How does an antibody grip a loop-rich surface where greasy side chains, which favor burial, sit beside polar groups that need a partner once water is displaced? That is the problem posed by this site on a stalk domain-containing protein from Paenibacillus.

Target: MSCVTPVSKQLFVPAKAAFEAKGAKFSADTKVITVTKGSNKLEFPVYKSIATLNGKHSTLNGVIVFNGIDYFVPQQAIDLIQ

Starting antibody Fv, the first baseline: VH: QVQLVQSGAEVKKPGSSVKVSCKSSGGEFEYYAISWVRQAPGQGLDWMGGIFPVIEQTAYAQKFQGRVTISADIFSNTAYMELNSLTSEDTAVYFCARREYGDDGYVETVWGQGTTVTVSS VL: QSALTQPPAVSGTPGQRVTISCSGSDSNIGSYGVNWYQQFPGTAPKLLIYSNNKRPSVVPDRFSGSKSGTSASLAISGLQSEDEAEYYCAASGSGFTKGVFGGGTQLTVL

The predicted pose of the binder on its target:
């Protein structure tokens, strides 16, 4: 049998609480999360694996999801803002 | 195209348990909720509960709380529903369905073919 | 007993327009989108209408939905014999943690 690389479980966190704990301002609608801190603007399209920091794109290792109450992001997304 | 394929029909005795599987096509399984809905013969649709795999959240309708366990295996793209302490009242077709958030609420967008569970002595 | 009330049966003749009502409350239809499902005997339900009035592309445009306050309606124009089925309204609550279906309406095409 060939070697199978297991899918690693990645940590998903409630985005609003996590970003606000870093001193950022959080807003969101059904299509996009927007996070601001100082002169930095971070955007996450909902149900995509994309982040934009001040116009520069990066790829996330998970999909932004919404459970009807809170938005959830991979921890990697939280780490994009200082 | 997402498809949900469920395990085959089951005949069970009262007091036993049944575990129905629901296998999803595609690599996005963990990012969407799965509902379980049953339909007794000649009756309407009865929502049992669901799971949102990536955030490890489950929910159960009060009617089934304590008897139903819903789980998922993200490596096999399969959701499971286990119902314990079966009675003849549990004879029904059991459906899984993928839940997606629309503009203003959740909607069951894709349904499995259903699994008939018959509980008889 | 369902929190969403539908008439148990409606009927019509080919070519007619029929409607199926769904009565709820502020906590479901009043706050969240209404979905409609079609179910033929022995088969799984199929999504017909979502978010009150939106139609998947595979669904014929003679099916339409509407919502006013805490009530919703499914309309079928140009009724056809293949429309004979059970129809369910549904709404969620907050989050994925709730689901409610109406009791169902059997449509008979005479």
């Amino acid at each position: 049998m060939s070697c199978v690389t297991p899918v690693s479980k990645q940590l998903f966190v409630p985005a609003k609480a996590a970003f606000e704990a870093k001193g950022a301002k959080f807003s969101a609608d059904t299509k996009v999360i927007t996070v601001t801190k100082g002169s930095n603007k971070l955007e996450f399209p909902v149900y995509k694996s994309i982040a934009t920091l001040n116009g520069k794109h990066s790829t996330l290792n998970g999909v932004i999801v919404f459970n009807g109450i809170d938005y959830f992001v991979p921890q990697q997304a939280i780490d994009l803002i200082q | 195209q997402v498809q949900l394929v469920q395990s085959g029909a089951e005949v069970k005795k009262p007091g036993s348990s049944v575990k129905v599987s629901c296998k999803s096509s595609g690599g996005e399984f963990e990012y969407y909720a799965i509902s379980w809905v049953r339909q007794a013969p000649g009756q309407g649709l009865d929502w049992m509960g669901g799971i949102f795999p990536v955030i490890e959240q489950t929910a159960y309708a009060q009617k089934f709380q304590g008897r139903v366990t819903i789980s998922a295996d993200i490596f096999s793209n399969t959701a499971y529903m286990e119902l314990n302490s079966l009675t003849s009242e549990d004879t029904a077709v059991y459906f899984c369905a993928r839940r997606e958030y629309g503009d203003d609420g959740y909607v069951e967008t894709v349904w499995g073919q259903g699994t008939t569970v018959t509980v008889s002595s | 007993q369902s929190a969403l009330t539908q008439p148990p049966a409606v009927s019509g003749t080919p070519g007619q327009r029929v409607t199926i009502s769904c009565s709820g409350s502020d906590s479901n239809i009043g706050s969240y989108g209404v979905n409609w499902y079609q179910q033929f005997p022995g088969t799984a339900p199929k999504l017909l209408i979502y978010s009150n009035n939106k139609r998947p592309s595979v669904v014929p445009d003679r099916f339409s939905g509407s919502k006013s306050g805490t009530s919703a309606s499914l309309a079928i124009s140009g009724l056809q014999s293949e429309d004979e089925a059970e129809y369910y309204c549904a709404a969620s609550g907050s989050g994925f943690t709730k689901g409610v279906f109406g009791g169902g309406t059997q449509l008979t095409v005479l």

All structures and outcomes here are a model's computed view of the interface, with nothing measured at the bench. Numbering runs sequentially along each chain, not by an antibody scheme. Binder residues are marked heavy-chain or light-chain, and unmarked residues belong to the target.

Heavy-chain Gln57 in CDR-H2 hydrogen-bonds to target Asn67, which light-chain Phe96 in CDR-L3 holds through packing and a backbone hydrogen bond. With heavy-chain p.Gln57Leu and light-chain p.Phe96Leu, would the complex be more or less stable?

Prediction: Far less stable, and the baseline stays. The model cannot place this variant reliably. Leucine offers neither an amide nor a flat ring, so either change could loosen the hold on Asn67.

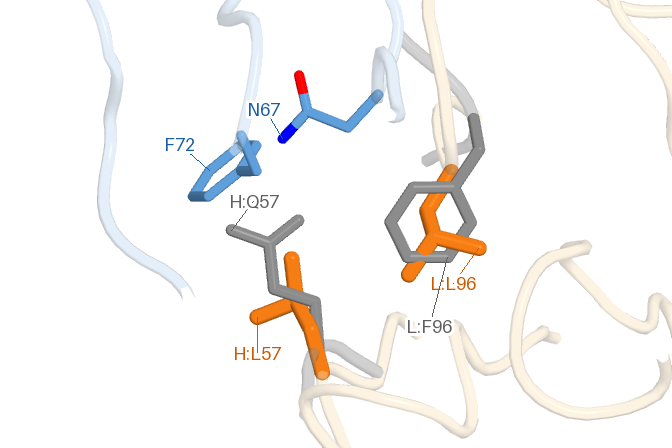
Heavy-chain p.Gln57Leu and light-chain p.Phe96Leu are overlaid on the baseline pose near Asn67 and Phe72, with old side chains gray, new ones orange and target residues blue. Each close-up shows one of several predicted models, with close polar atoms joined by dashes; the discussion ignores those that don't recur across predictions.

Heavy-chain Glu56 in CDR-H2 forms a salt bridge with target Lys9, while light-chain Tyr32 in CDR-L1 has no lasting contact. Is heavy-chain p.Glu56Arg with light-chain p.Tyr32Arg a gain, a loss or a wash?

Prediction: A gain, and both changes enter the baseline. Neither arginine engages the target steadily, but heavy-chain framework residue Ile74 now rests against Lys9. The salt bridge appears dispensable, though the contacts do not clearly explain the improvement.

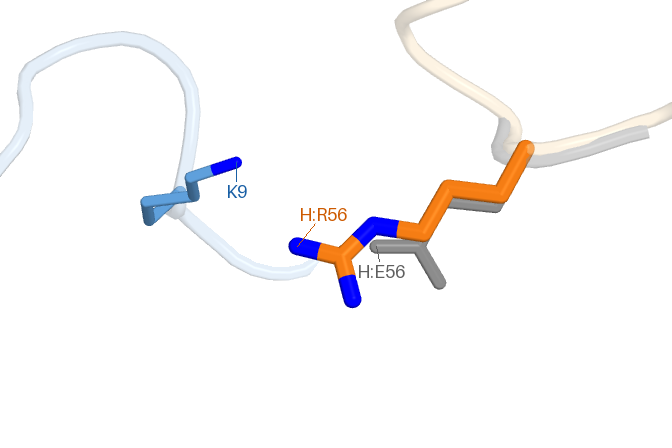
Heavy-chain p.Glu56Arg is shown with target Lys9.

In CDR-H1, heavy-chain Tyr31 covers target Phe12, Gly62, Val63 and Val65, and heavy-chain Tyr32 leans on Tyr47. What would you expect heavy-chain p.Tyr31Phe and p.Tyr32Phe to do to binding strength?

Prediction: Probably weaken it, so both tyrosines stay. The rings keep their partners, and heavy-chain Tyr106 even adds a hydrogen bond to the Asn67 backbone. The contacts leave the loss unexplained, although one or both hydroxyls may suit a partly solvated edge.

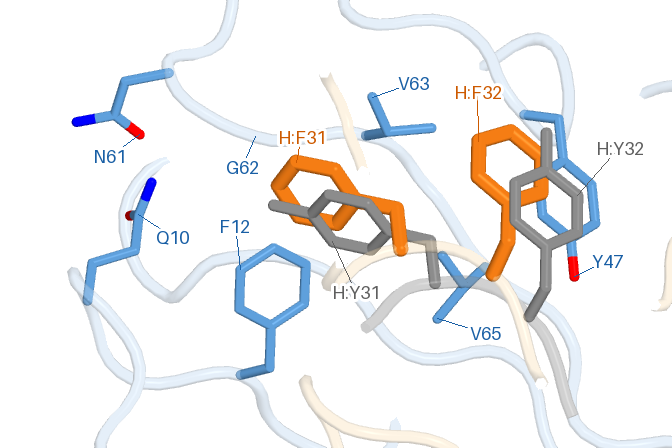
Heavy-chain p.Tyr31Phe and p.Tyr32Phe appear with target Phe12, Tyr47, Gly62, Val63 and Val65.

Heavy-chain Phe52 in CDR-H2 lies across target Val65, Phe66 and Asn67, and heavy-chain Tyr101 in CDR-H3 also meets Phe66. How would you characterize binding after heavy-chain p.Phe52Tyr and p.Tyr101Met?

Prediction: Severely impaired, and neither change is kept. No dependable pose emerges. The added hydroxyl may crowd a snug contact, or flexible methionine may be a poor substitute for a ring against Phe66.

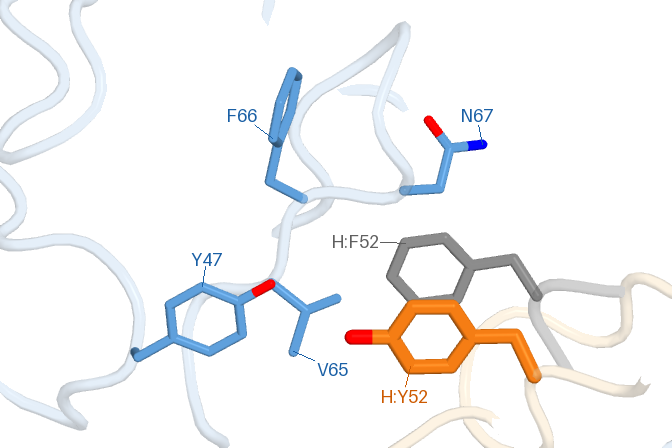
Heavy-chain p.Phe52Tyr is drawn beside target Val65, Phe66 and Asn67.

Heavy-chain Tyr31, on the Phe12 patch, and heavy-chain Phe52, beside Asn67, share target Val65. How does a variant with heavy-chain p.Tyr31Ile and p.Phe52Gln stack up against the baseline?

Prediction: Far behind it. The isoleucine meets Tyr47 instead, and the glutamine only grazes Val65 and Phe66. Heavy-chain Tyr32 loses Tyr47, while heavy-chain Ile55 trades Asn67 for Phe12. Removing both rings seems to disorganize the packing around Val65.

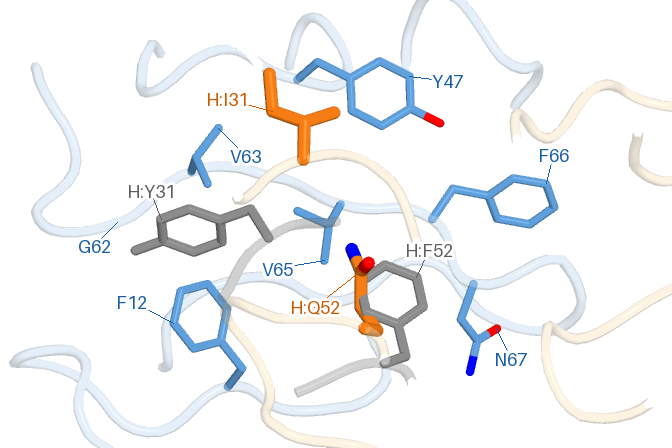
Heavy-chain p.Tyr31Ile and p.Phe52Gln are shown among target Phe12, Tyr47, Val65, Phe66 and Asn67.

Heavy-chain Glu30 in CDR-H1 has no regular partner, whereas heavy-chain Tyr32 touches target Tyr47. Is binding gained or reduced with heavy-chain p.Glu30Gln and p.Tyr32Arg?

Prediction: Neither; it is about unchanged, and the baseline stands. The glutamine brushes Val7 and Ser8, the arginine maintains the Tyr47 contact, and heavy-chain Ile74 leaves Lys9. Arginine can lie against an aromatic face, which may let it stand in for tyrosine.

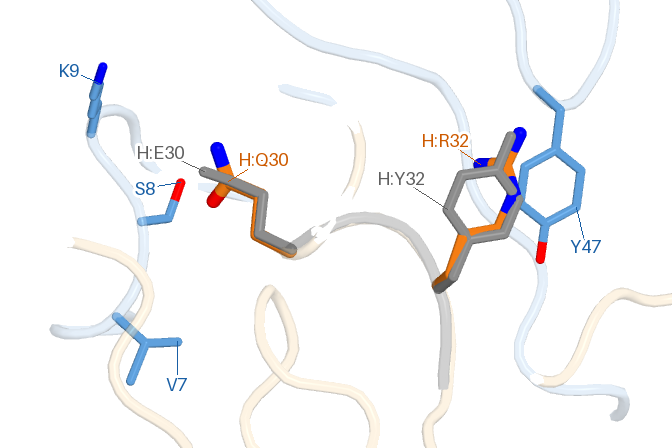
Heavy-chain p.Glu30Gln and p.Tyr32Arg appear with target Val7, Ser8, Lys9 and Tyr47.

Heavy-chain Tyr101 presses against target Phe66, and light-chain Gly95 in CDR-L3 skims Asn67, Gly68 and Ile69. Would heavy-chain p.Tyr101Ser and light-chain p.Gly95Val make the complex more or less stable?

Prediction: Less stable, so both are dropped. The binder shifts, with serine against Tyr47, valine against Ile69, and heavy-chain Ile74 off Lys9. Losing the ring at Phe66 could cause this, as could fitting a branched side chain into glycine's place.

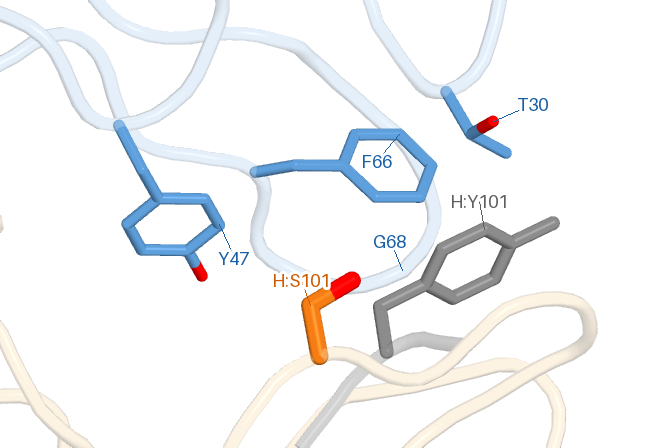
Heavy-chain p.Tyr101Ser is drawn with target Thr30, Tyr47, Phe66 and Gly68.

In CDR-H2, heavy-chain Val54 nestles against target Phe12 and Val65, while heavy-chain Arg56 lacks a consistent contact. What about heavy-chain p.Val54Trp with p.Arg56Gln: gain, loss or wash?

Prediction: A large loss, with no trustworthy pose. Tryptophan is probably too bulky for the space valine fills, although removing the arginine may contribute.

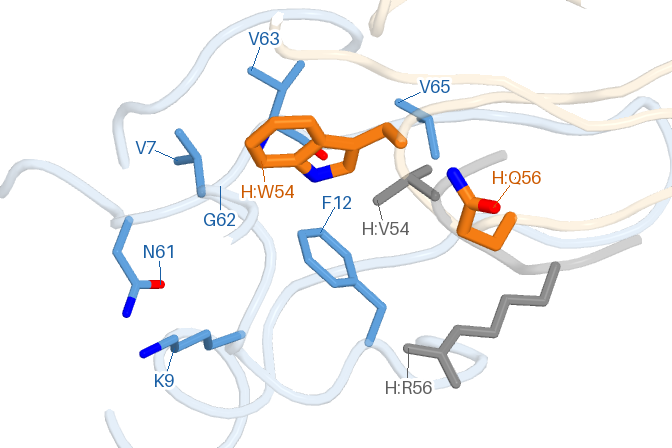
Heavy-chain p.Val54Trp and p.Arg56Gln are shown near target Lys9, Phe12, Val63 and Val65.

The rings of heavy-chain Phe52 and heavy-chain Tyr101 both reach target Phe66. What, if anything, should heavy-chain p.Phe52Asp and p.Tyr101Phe do to binding strength?

Prediction: Probably weaken it greatly. The model settles on no convincing arrangement. Burying a carboxylate against Val65 and Phe66 is the likelier cost, but the lost tyrosine hydroxyl is not tested separately.

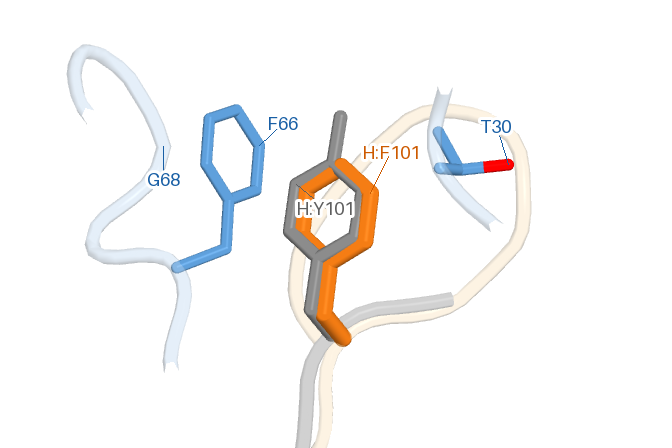
Heavy-chain p.Tyr101Phe is overlaid on the baseline pose beside target Thr30, Phe66 and Gly68.

Heavy-chain Glu28 in CDR-H1 just reaches target Val63, and light-chain Gly33 in CDR-L1 makes no persistent contact. How would you describe binding with heavy-chain p.Glu28Asp and light-chain p.Gly33Val?

Prediction: Essentially unchanged, and neither is carried forward. Neither new residue holds the target. Heavy-chain Asp103 gains a backbone hydrogen bond to Thr30 and a salt bridge with Lys31, while heavy-chain Ile74 loses Lys9. These effects may cancel or simply be small.

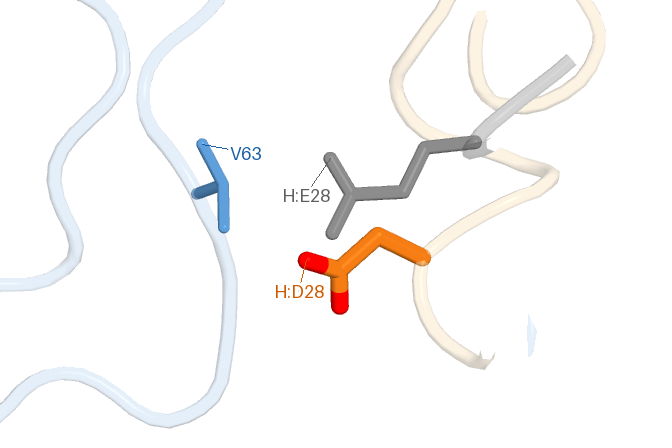
Heavy-chain p.Glu28Asp appears with target Val63.

Heavy-chain Tyr106 in CDR-H3 hydrogen-bonds to the target's Phe66 backbone and rests on Asn67, in the loop that light-chain Gly95 skims. How does heavy-chain p.Tyr106Trp with light-chain p.Gly95Pro compare with the baseline?

Prediction: Roughly level, so the baseline remains. Tryptophan lies against Phe66 and proline against Asn67, but the tyrosine's hydrogen bond is gone, as is the one between light-chain Phe96 and Asn67. New packing plausibly offsets these losses.

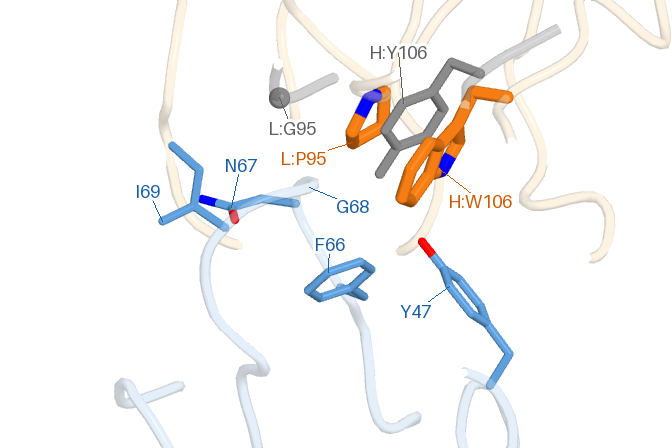
Heavy-chain p.Tyr106Trp and light-chain p.Gly95Pro are drawn along target Phe66, Asn67, Gly68 and Ile69.

Heavy-chain Phe52 spans target Val65 to Asn67, and heavy-chain Asp103 in CDR-H3 lightly touches Thr30. Is binding gained or reduced with heavy-chain p.Phe52Trp and p.Asp103Gln?

Prediction: Sharply reduced, leaving the pose uncertain. The lost charge may matter, but variants replacing this phenylalanine with tyrosine, glutamine, aspartate or tryptophan all fare badly, suggesting a need for both its size and its nonpolar character.

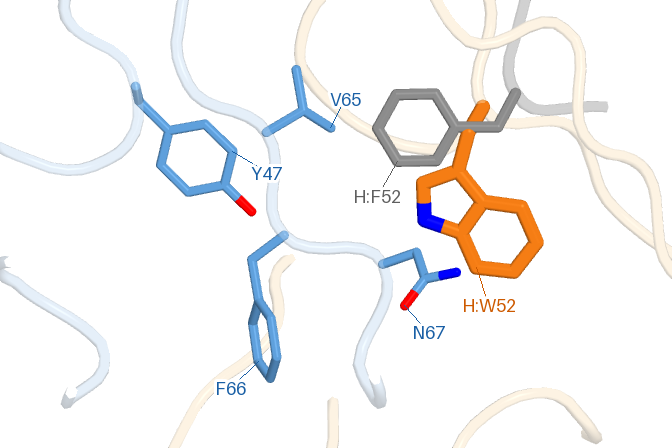
Heavy-chain p.Phe52Trp is shown with target Tyr47, Val65, Phe66 and Asn67.

Heavy-chain Ile55 in CDR-H2 sits against target Asn67 and Phe72, while light-chain Gly95 grazes Asn67 through Ile69. With heavy-chain p.Ile55Pro and light-chain p.Gly95Lys, would the complex be more or less stable?

Prediction: Much less stable, and no reliable placement is found. Proline may distort CDR-H2, and lysine may bring unwelcome bulk and charge close to Ile69.

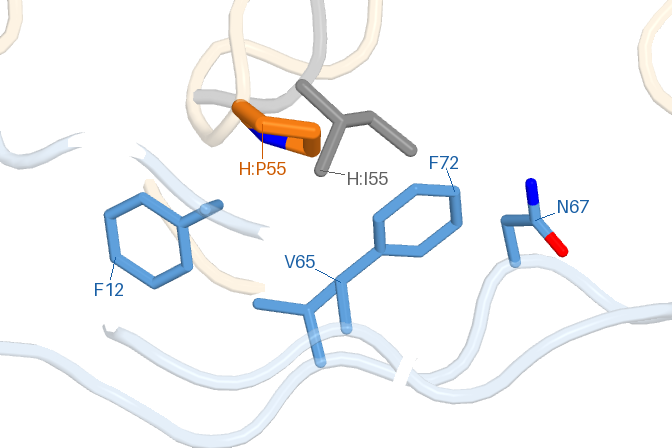
Heavy-chain p.Ile55Pro appears among target Phe12, Val65, Asn67 and Phe72.

Heavy-chain Tyr31 covers target Phe12, Gly62, Val63 and Val65, and light-chain Gly95 brushes the loop around Gly68. Do heavy-chain p.Tyr31His and light-chain p.Gly95Gln amount to a gain, a loss or a wash?

Prediction: A large loss. Histidine retains only Val63, while glutamine meets Gly68 and Ile69. The smaller, more polar ring probably covers the hydrophobic patch poorly, though glutamine could share the blame.

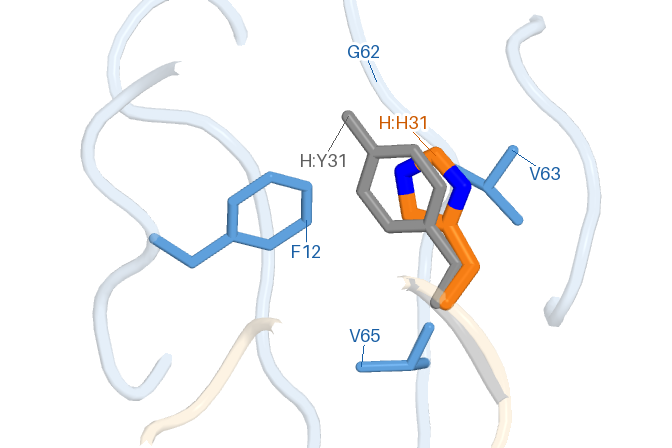
Heavy-chain p.Tyr31His is shown near target Phe12, Gly62, Val63 and Val65, with the old binder laid onto the new pose.

Heavy-chain Tyr106 bonds to the target's Phe66 backbone and contacts Asn67, while light-chain Gly95 hardly reaches Asn67, Gly68 and Ile69. What would you expect heavy-chain p.Tyr106Phe and light-chain p.Gly95Ala to do to binding?

Prediction: Probably strengthen it, and both join the baseline. Phenylalanine gives up the hydrogen bond and lies over Asn67 and Gly68, while alanine meets Ile69. A methyl group may add packing without crowding. Valine and glutamine also reach Ile69 in poorer variants, however, and neither change can be credited alone.

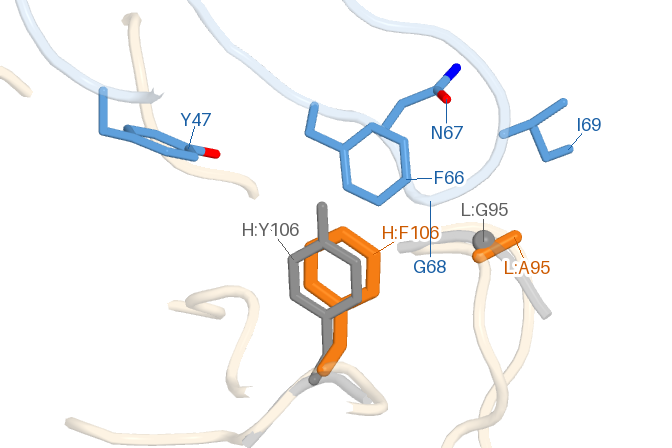
Heavy-chain p.Tyr106Phe and light-chain p.Gly95Ala are drawn with target Phe66, Asn67, Gly68 and Ile69.

The best design overall combines heavy-chain p.Glu56Arg and p.Tyr106Phe with light-chain p.Tyr32Arg and p.Gly95Ala. It is predicted to be far better than the start, with moderate confidence in its modelled interface.

Final design: VH: QVQLVQSGAEVKKPGSSVKVSCKSSGGEFEYYAISWVRQAPGQGLDWMGGIFPVIRQTAYAQKFQGRVTISADIFSNTAYMELNSLTSEDTAVYFCARREYGDDGFVETVWGQGTTVTVSS VL: QSALTQPPAVSGTPGQRVTISCSGSDSNIGSRGVNWYQQFPGTAPKLLIYSNNKRPSVVPDRFSGSKSGTSASLAISGLQSEDEAEYYCAASGSAFTKGVFGGGTQLTVL

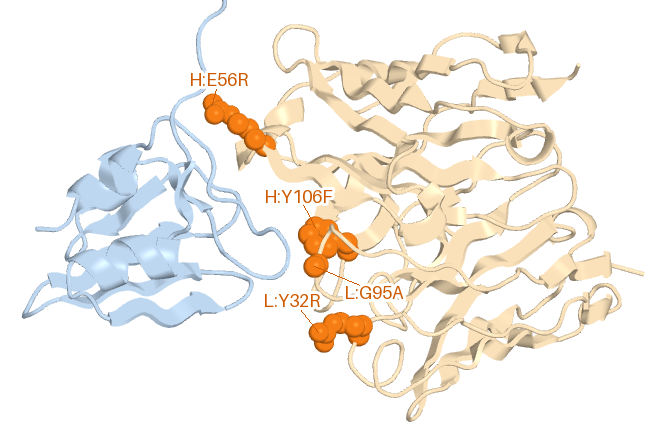
The whole final complex shows the target in pale blue, the binder in pale orange and side chains that differ from the start as orange spheres.

What, then, does this target want from a binder? The predictions favor closely fitted, mostly nonpolar cover over Phe12 and the stretch from Val63 to Ile69. That means rings at heavy-chain positions 31 (tyrosine), 52 (phenylalanine), 101 (tyrosine) and 106 (phenylalanine), with aliphatic valine at 54 and isoleucine at 55. Target Asn67 keeps its hydrogen bonds to heavy-chain Gln57 and the backbone of light-chain Phe96, and a small alanine at light-chain 95 meets Ile69. Tyr47 appears to accept tyrosine or arginine at heavy-chain 32, and salt bridges to Lys9 or Lys31 seem unnecessary.

Because the changes come in pairs, these preferences remain inferences. With that caution, the predictions argue against replacing heavy-chain Phe52, shrinking heavy-chain Tyr31 or heavy-chain Tyr101, putting tryptophan or proline into the CDR-H2 contacts, or placing long polar side chains at light-chain 95.